The target is a bacterial zinc ABC transporter substrate-binding protein.

Target sequence: MIIARNIAAGLKRVDPSNASTYDARYLDYARRLKAAVEKWVKEMAPLRGMKVVTYHKSWPYFARRFGLVVVENVEPRPGIPPSAAHTSRVIQEIKAQKVKVLVMEPYFSRDVPDAIARETGVKVVVMSPSTGGLPGVDSYIAMFDKNIQLLLQAAR

Starting minibinder sequence: MSLDEAEKIQEKREKRVVKNEENAKEEQKIIKKSLKGIFKIQKKAEKNGYKDKSVEEIKKEMEKEMKKHGANKYPKVKLLLEVAIEGLLL

Modelled complex:
């Protein structure tokens, strides 16, 4: 989302005297991102409809884009530990719906996710979140490449 | 090089500059109008929680919006708007 808004802002700031000769770096970025998205859509196609649990509500766009079904969150309110009753409900949901993957961010304790994994056999995948920083295009593409490969490996 | 050849080269250069400036103004107008419509479509979809339409349906609406404003006339504008749409839906 934020990279698209940065492209849009850059397009609006093009000097009229130079607008027909767009900065080659923007055009290269656009071509590479378009190719990357096409690749990711193809790679993720076999996983469409796959049920997942996430630690936080951090993945609504990613899940929607690639057709993942988020059935529950371990910590629905960031920074507020889940109750034992909620954790039990997450475990039962994982078992009932045969969830294979639990997705979490790298900055949080694995204690609860690992306990859930021991109880259910779910695979814990640590993915970098799609955050609002202004990384270079290579870092953005590499982040998605890594996250998608981790999901593909876990879903085997 | 004769004076006549130098004058023809300069005249051709000046015509190219004027054409580039005209194209640039039209491109900016297309981009501005297209993005305004695209953001409205995205904002509406977010407000609805994407309940009524799939991501692919929303993408097609956004692509139709930029096409309506003439984005297809300029391949570079089309490419950049398509990438903007993909980024909004990621």
């Amino acid at each position: 989302m934020i990279i698209a808004r940065n492209i849009a802002a850059g397009l609006k700031r093009v000097d009229p005297s130079n607008a027909s000769t767009y900065d080659a770096r923007y055009l290269d970025y656009a071509r590479r991102l378009k190719a990357a998205v096409e690749k990711w859509v193809k790679e993720m196609a076999p996983l469409r409809g796959m049920k997942v649990v996430t630690y936080h509500k951090s993945w609504p766009y990613f899940a929607r884009r690639f057709g993942l079904v988020v059935v529950e969150n371990v910590e629905p309110r960031p920074g507020i530990p889940p109750s034992a009753a909620h954790t039990s409900r997450v475990i039962q949901e994982i078992k009932a719906q045969k969830v294979k993957v639990l997705v979490m961010e790298p900055y949080f304790s694995r204690d609860v996710p690992d306990a859930i994994a021991r109880e259910t056999g779910v695979k814990v995948v640590v993915m970098s979140p799609s955050t609002g920083g202004l990384p270079g295009v290579d870092s953005y593409i590499a982040m998605f490449d890594k996250n998608i490969q981790l999901l593909l490996q876990a879903a085997r | 090089m004769s004076l006549d050849e130098a004058e023809k080269i300069q005249e051709k250069r000046e015509k190219r500059v004027v054409k580039n400036e005209e194209n640039a103004k039209e491109e900016q107008k297309i981009i501005k109008k297209s993005l305004k419509g695209i953001f409205k479509i995205q904002k509406k979809a977010e407000k609805n929680g994407y309940k009524d339409k799939s991501v692919e349906e929303i993408k097609k609406e956004m692509e139709k919006e930029m096409k309506k404003h003439g984005a297809n006339k300029y391949p570079k504008v089309k490419l950049l708007l398509e990438v903007a749409i993909e980024g909004l839906l990621l």

Nothing here has been measured in an assay: every structure and every effect on binding is a model's prediction.

Weaker or stronger: the binder with the mutation E86F?

Result: Weaker, by prediction. In the binder's helix 4, E86 lies against target V37 and forms a salt bridge with target R65. Phenylalanine cannot keep that charge pairing, which may be why the model finds no reliable placement for the mutant. The starting design remains the incumbent, the best so far, on which each step builds.

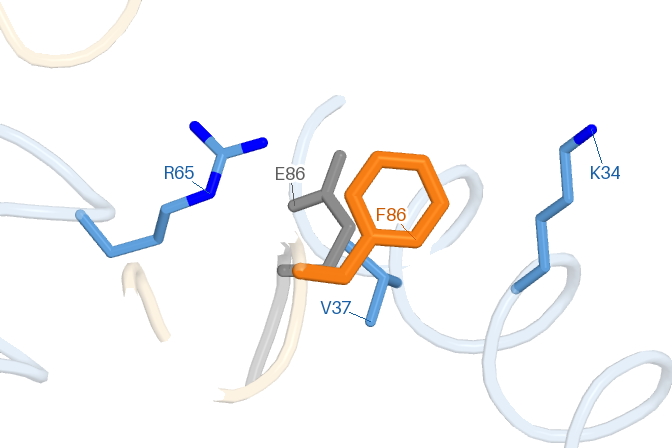
E86F beside target K34, V37 and R65, with the old side chain gray, the new one orange and target residues blue. Dashes in these pictures mark polar contacts in a single prediction; the discussion ignores those that don't recur across predictions.

Does F39M impair binding to the target?

Result: No; predicted binding is about the same. F39, in helix 2, rests on target A8. Methionine is also hydrophobic and may serve as well, though the mutant's docking is too uncertain to show this. A tie leaves the incumbent in place.

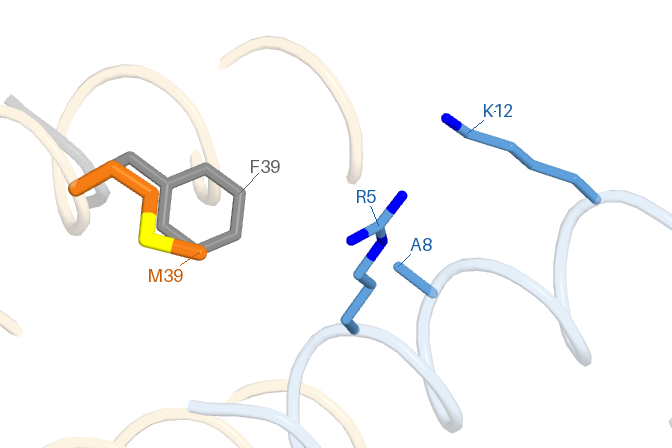
F39M with target R5, A8 and K12.

After V55Y, does the binder bind more or less avidly?

Result: Less avidly, the model suggests. V55, in helix 3, fits against target R64 and R65. The mutant has no dependable modelled position, but the much larger tyrosine plausibly crowds these arginines. Valine stays.

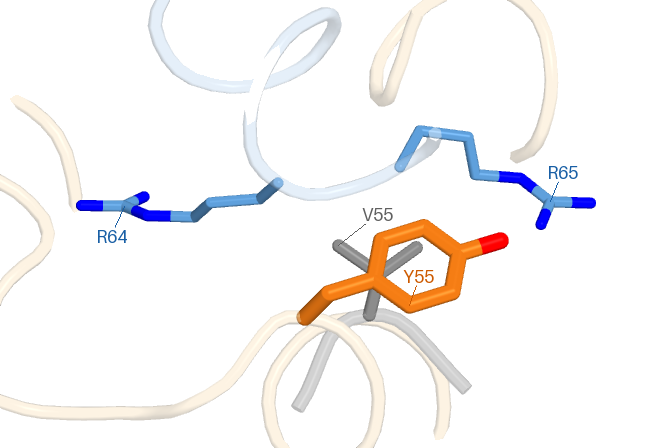
V55Y near target R64 and R65.

How would binding shift if the binder took on Y50G?

Result: It is expected to weaken. Binder loop residue Y50 leans on target R64. Glycine removes the ring and makes the backbone more flexible, and either change could explain why the complex becomes uncertain. The mutation is dropped.

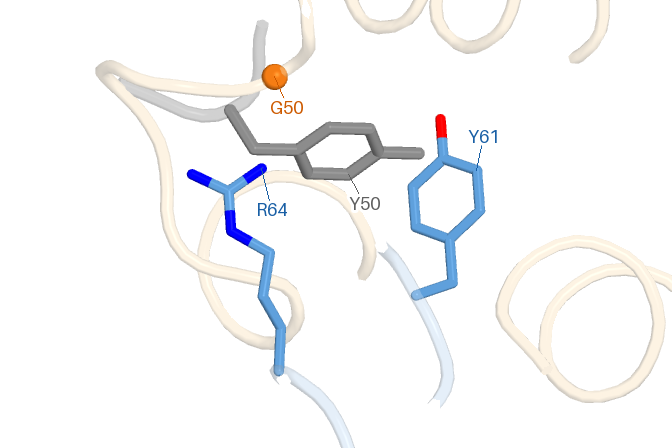
Y50G alongside target Y61 and R64.

What does N20S do to binding?

Result: It leaves computed binding essentially unchanged. N20, in a binder loop, only grazes target S20, and the new serine makes no lasting contact. There seems little to lose here, and the incumbent stands.

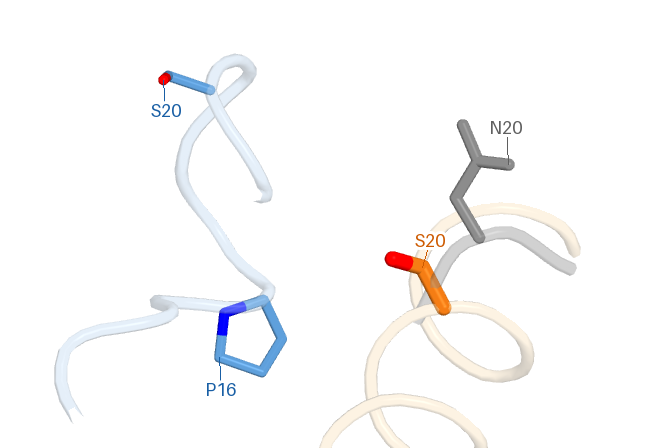
N20S with target P16 and S20.

Weaker or stronger: the binder with K76L?

Result: Weaker in the model, so lysine stays. K76, in helix 4, lies along target Y22 and L27. Leucine might seem suited to such neighbors, yet the mutant cannot be placed with confidence. Perhaps a shorter, branched side chain cannot follow lysine's path.

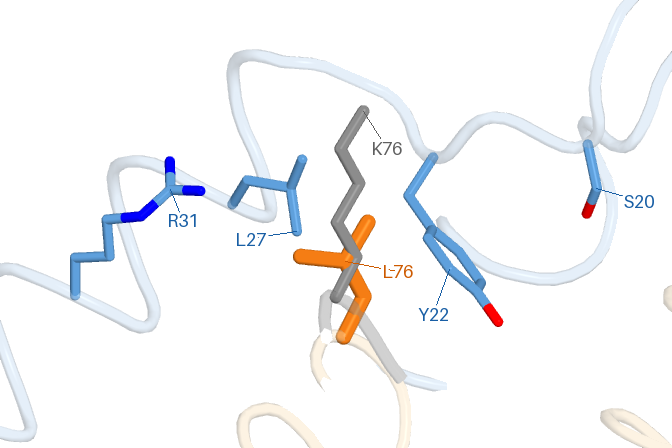
K76L amid target S20, Y22, L27 and R31.

Does L89A impair binding?

Result: Yes, predicted binding suffers, and the mutation is discarded. L89, in helix 4, only brushes target Y61 and R65. Such light contacts do not explain the loss, and the mutant yields no trustworthy complex to inspect.

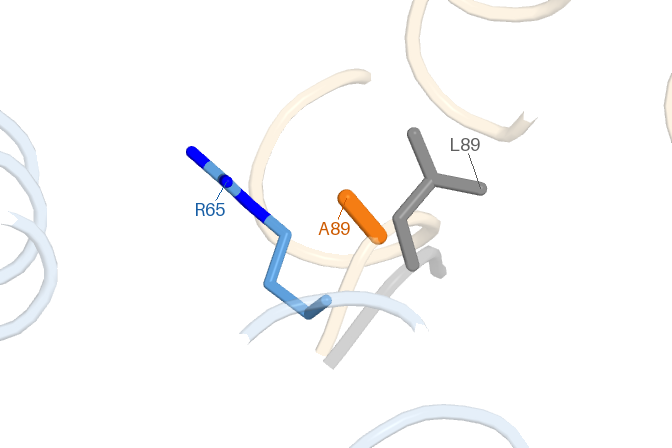
L89A next to target R65.

After E82Q, does the binder hold the target more or less avidly?

Result: Less avidly, by prediction. E82, in helix 4, forms a salt bridge with target K34. Glutamine has nearly the same shape but is neutral, which points to the charge as what matters, although the mutant's placement is unresolved. Glutamate stays.

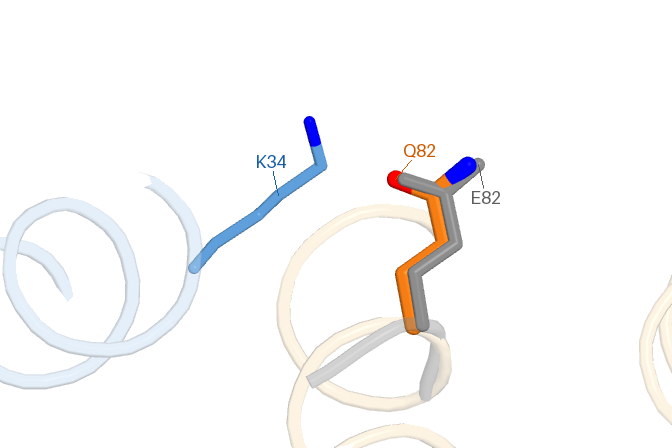
E82Q with target K34.

How would binding shift with E27A?

Result: The model expects it to weaken. E27, in helix 2, touches target Y22 and hydrogen-bonds to it. Alanine's side chain cannot make that bond, a possible reason the mutant finds no clear seat. The starting design is still the incumbent.

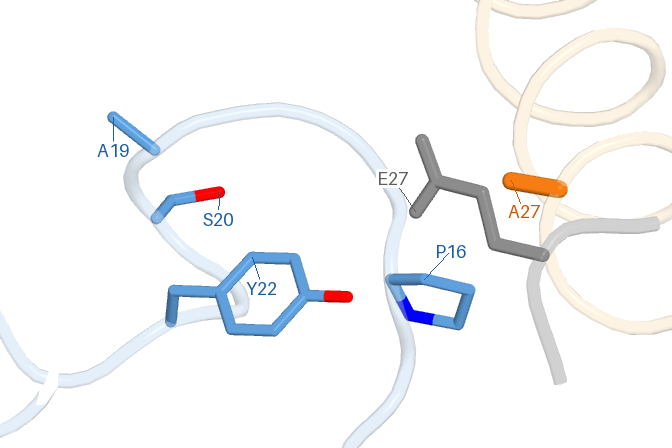
E27A near target P16, A19, S20 and Y22.

What does V55A do to binding?

Result: It enhances predicted binding, and this mutant becomes the incumbent. Alanine keeps valine's contacts with target R64 and R65, while binder Y50 gains one with target Y61. With tyrosine worse and alanine better, a small side chain here seems to let this region settle against the target.

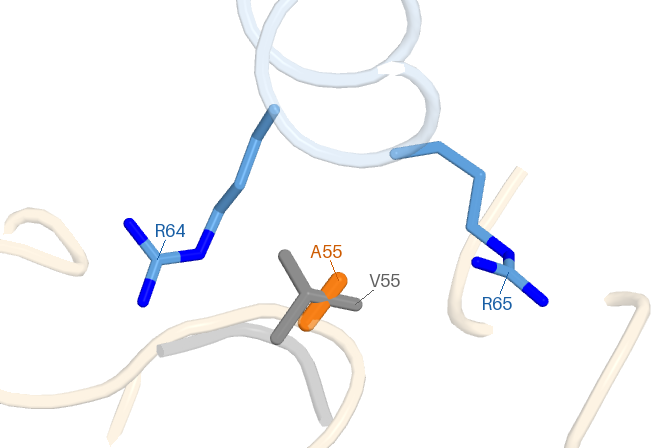
V55A beside target R64 and R65.

Weaker or stronger: the incumbent with L80H?

Result: Neither, as modelled, so leucine is retained. L80, in helix 4, contacts target L11, Y22, Y26 and L27. Histidine keeps only Y26 but adds a hydrogen bond to it. Elsewhere, binder E27 loses its hydrogen bond to target Y22, binder Q28 loses one to the backbone of target V14, and binder I31 leaves target L11. The new bond may offset these losses.

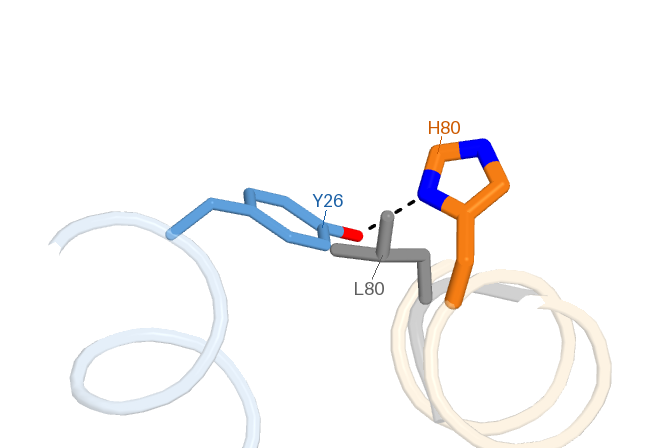
L80H with target Y26, the old binder laid onto the new pose.

Does E56D impair binding?

Result: No, it improves predicted binding and joins V55A in the incumbent. E56, in helix 3, has no stable partner on the target, whereas aspartate forms salt bridges with target R48 and R65. The charge is the same, so the gain probably comes from the shorter side chain positioning it better.

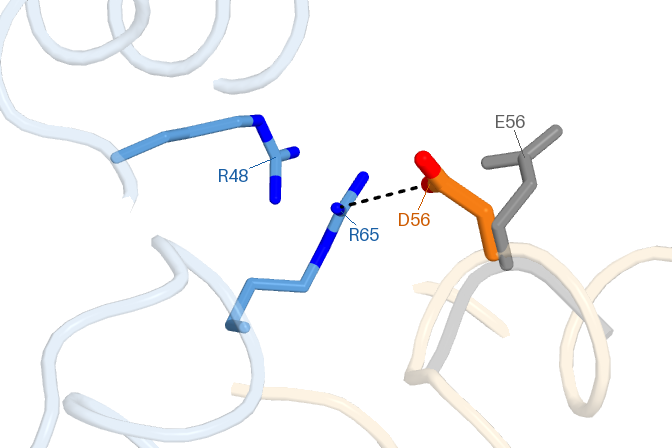
E56D with target R48 and R65.

After I31V, does the binder bind more or less avidly?

Result: Apparently neither; computed binding looks unchanged. At this helix 2 position, both side chains reach target L11, so isoleucine's extra carbon seems dispensable. The mutation is not carried forward.

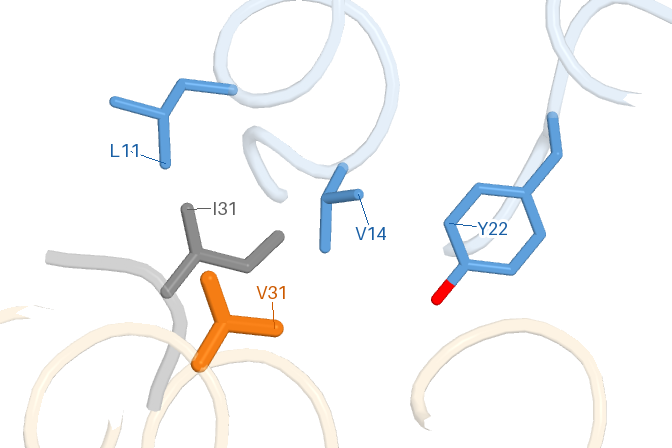
I31V near target L11, V14 and Y22.

How would binding shift if the binder took on E27M?

Result: It is predicted to weaken, and the incumbent holds. Glutamate's contact and hydrogen bond with target Y22 disappear, and methionine finds no steady partner. Since both a short and a long nonpolar residue fare worse, the polar tip is probably what counts in this arrangement.

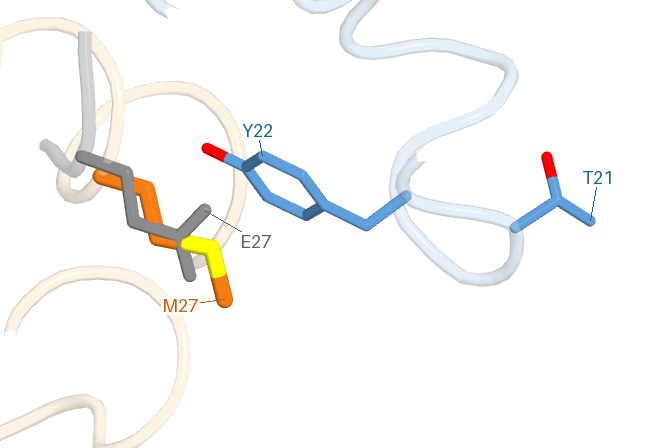
E27M alongside target T21 and Y22.

What does E14I do to binding?

Result: It greatly enhances predicted binding and enters the incumbent. E14, in helix 1, makes no persistent target contact, but isoleucine sits against the ring of target Y26, and the binder shifts position. Binder R16 now meets target Y22, binder V17 meets target Y26, and binder Y50 gains a backbone hydrogen bond with target R64.

In exchange, binder E27 gives up its hydrogen bond to target Y22, and binder L80 leaves target L11 and Y22. Replacing a charge with a hydrophobic side chain seems to draw helix 1 onto this aromatic patch. A bond that looked valuable one step earlier can thus be given up when the binder sits differently.

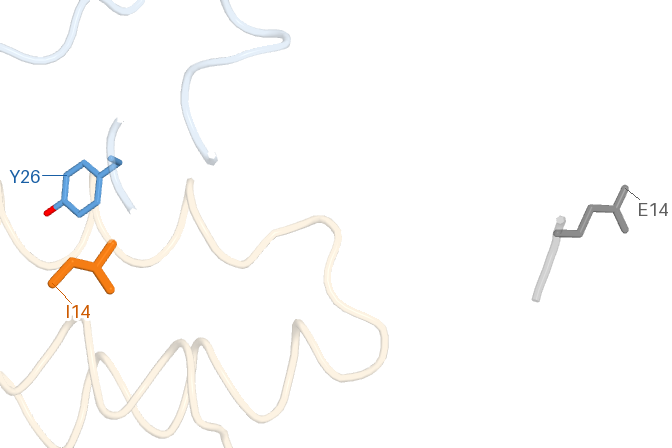
E14I with target Y26, the old binder superimposed on the new pose.

Weaker or stronger: the incumbent with Q10E?

Result: Weaker, the model predicts, so glutamine stays. Q10, in helix 1, rests against target I7, while glutamate only skims target I7, L11 and Y26. A charge is probably unwelcome on this largely hydrophobic surface, where it would shed water without gaining a partner.

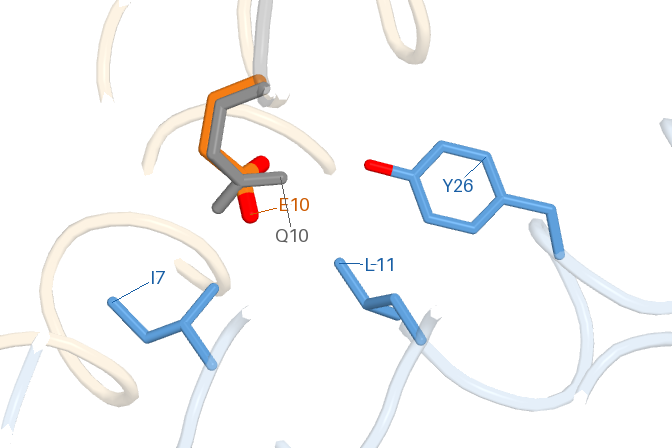
Q10E near target I7, L11 and Y26.

Does E82R impair binding?

Result: Yes, predicted binding is severely impaired, and the mutation is rejected. Arginine replaces the salt bridge to target K34 with a like charge, and no convincing complex emerges. Neutralizing this position hurt an earlier design, and the large loss on reversal fits attraction turning into repulsion.

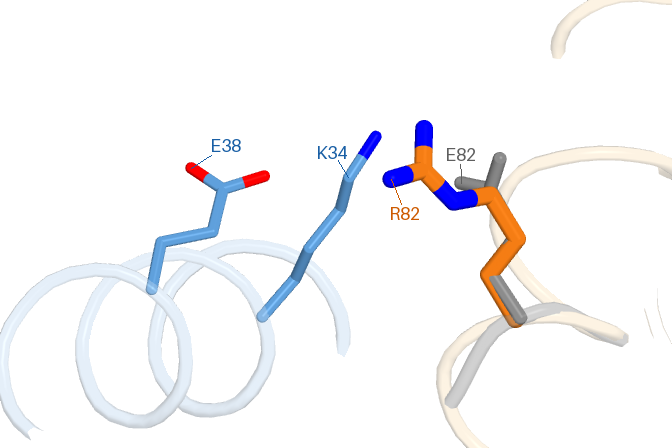
E82R with target K34 and E38, the variant laid onto the earlier design's pose.

The best design overall carries E14I, V55A and E56D. It is predicted to bind far better than the start, with a confidently modelled interface.

Final sequence: MSLDEAEKIQEKRIKRVVKNEENAKEEQKIIKKSLKGIFKIQKKAEKNGYKDKSADEIKKEMEKEMKKHGANKYPKVKLLLEVAIEGLLL

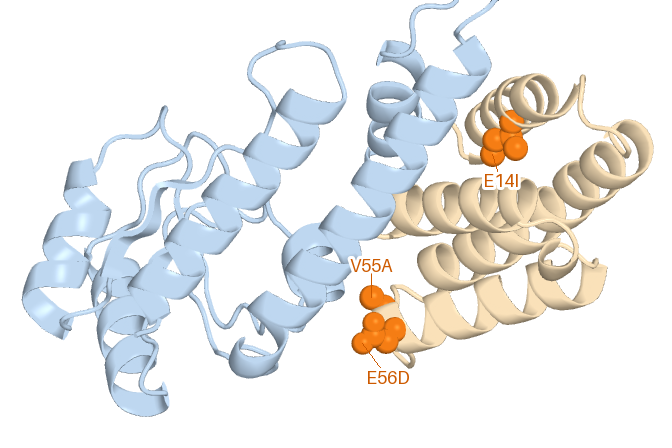
The whole final complex, with the target pale blue, the binder pale orange and the side chains changed by E14I, V55A and E56D as orange spheres.

What does this target want from a binder? Around target Y26, the predictions favor hydrophobic side chains: binder I14 above all, flanked by V17 and L80, although histidine was tolerated at 80 before the binder shifted. Nearby, they prefer neutral Q10 against target I7. Glutamate is best avoided at binder positions 10 and 14.

At the target's basic residues, the predictions favor well-placed acids: binder D56 with target R48 and R65, binder E86 with target R65, and binder E82 with target K34. Beside target R64, they favor a small residue at binder position 55 and the ring of binder Y50. Binder K76 and L89 also look worth keeping, for less clear reasons. The predictions disfavor bulk at 55, glycine at 50, loss of the acid at 82 or 86 and, most strongly, a positive charge at 82.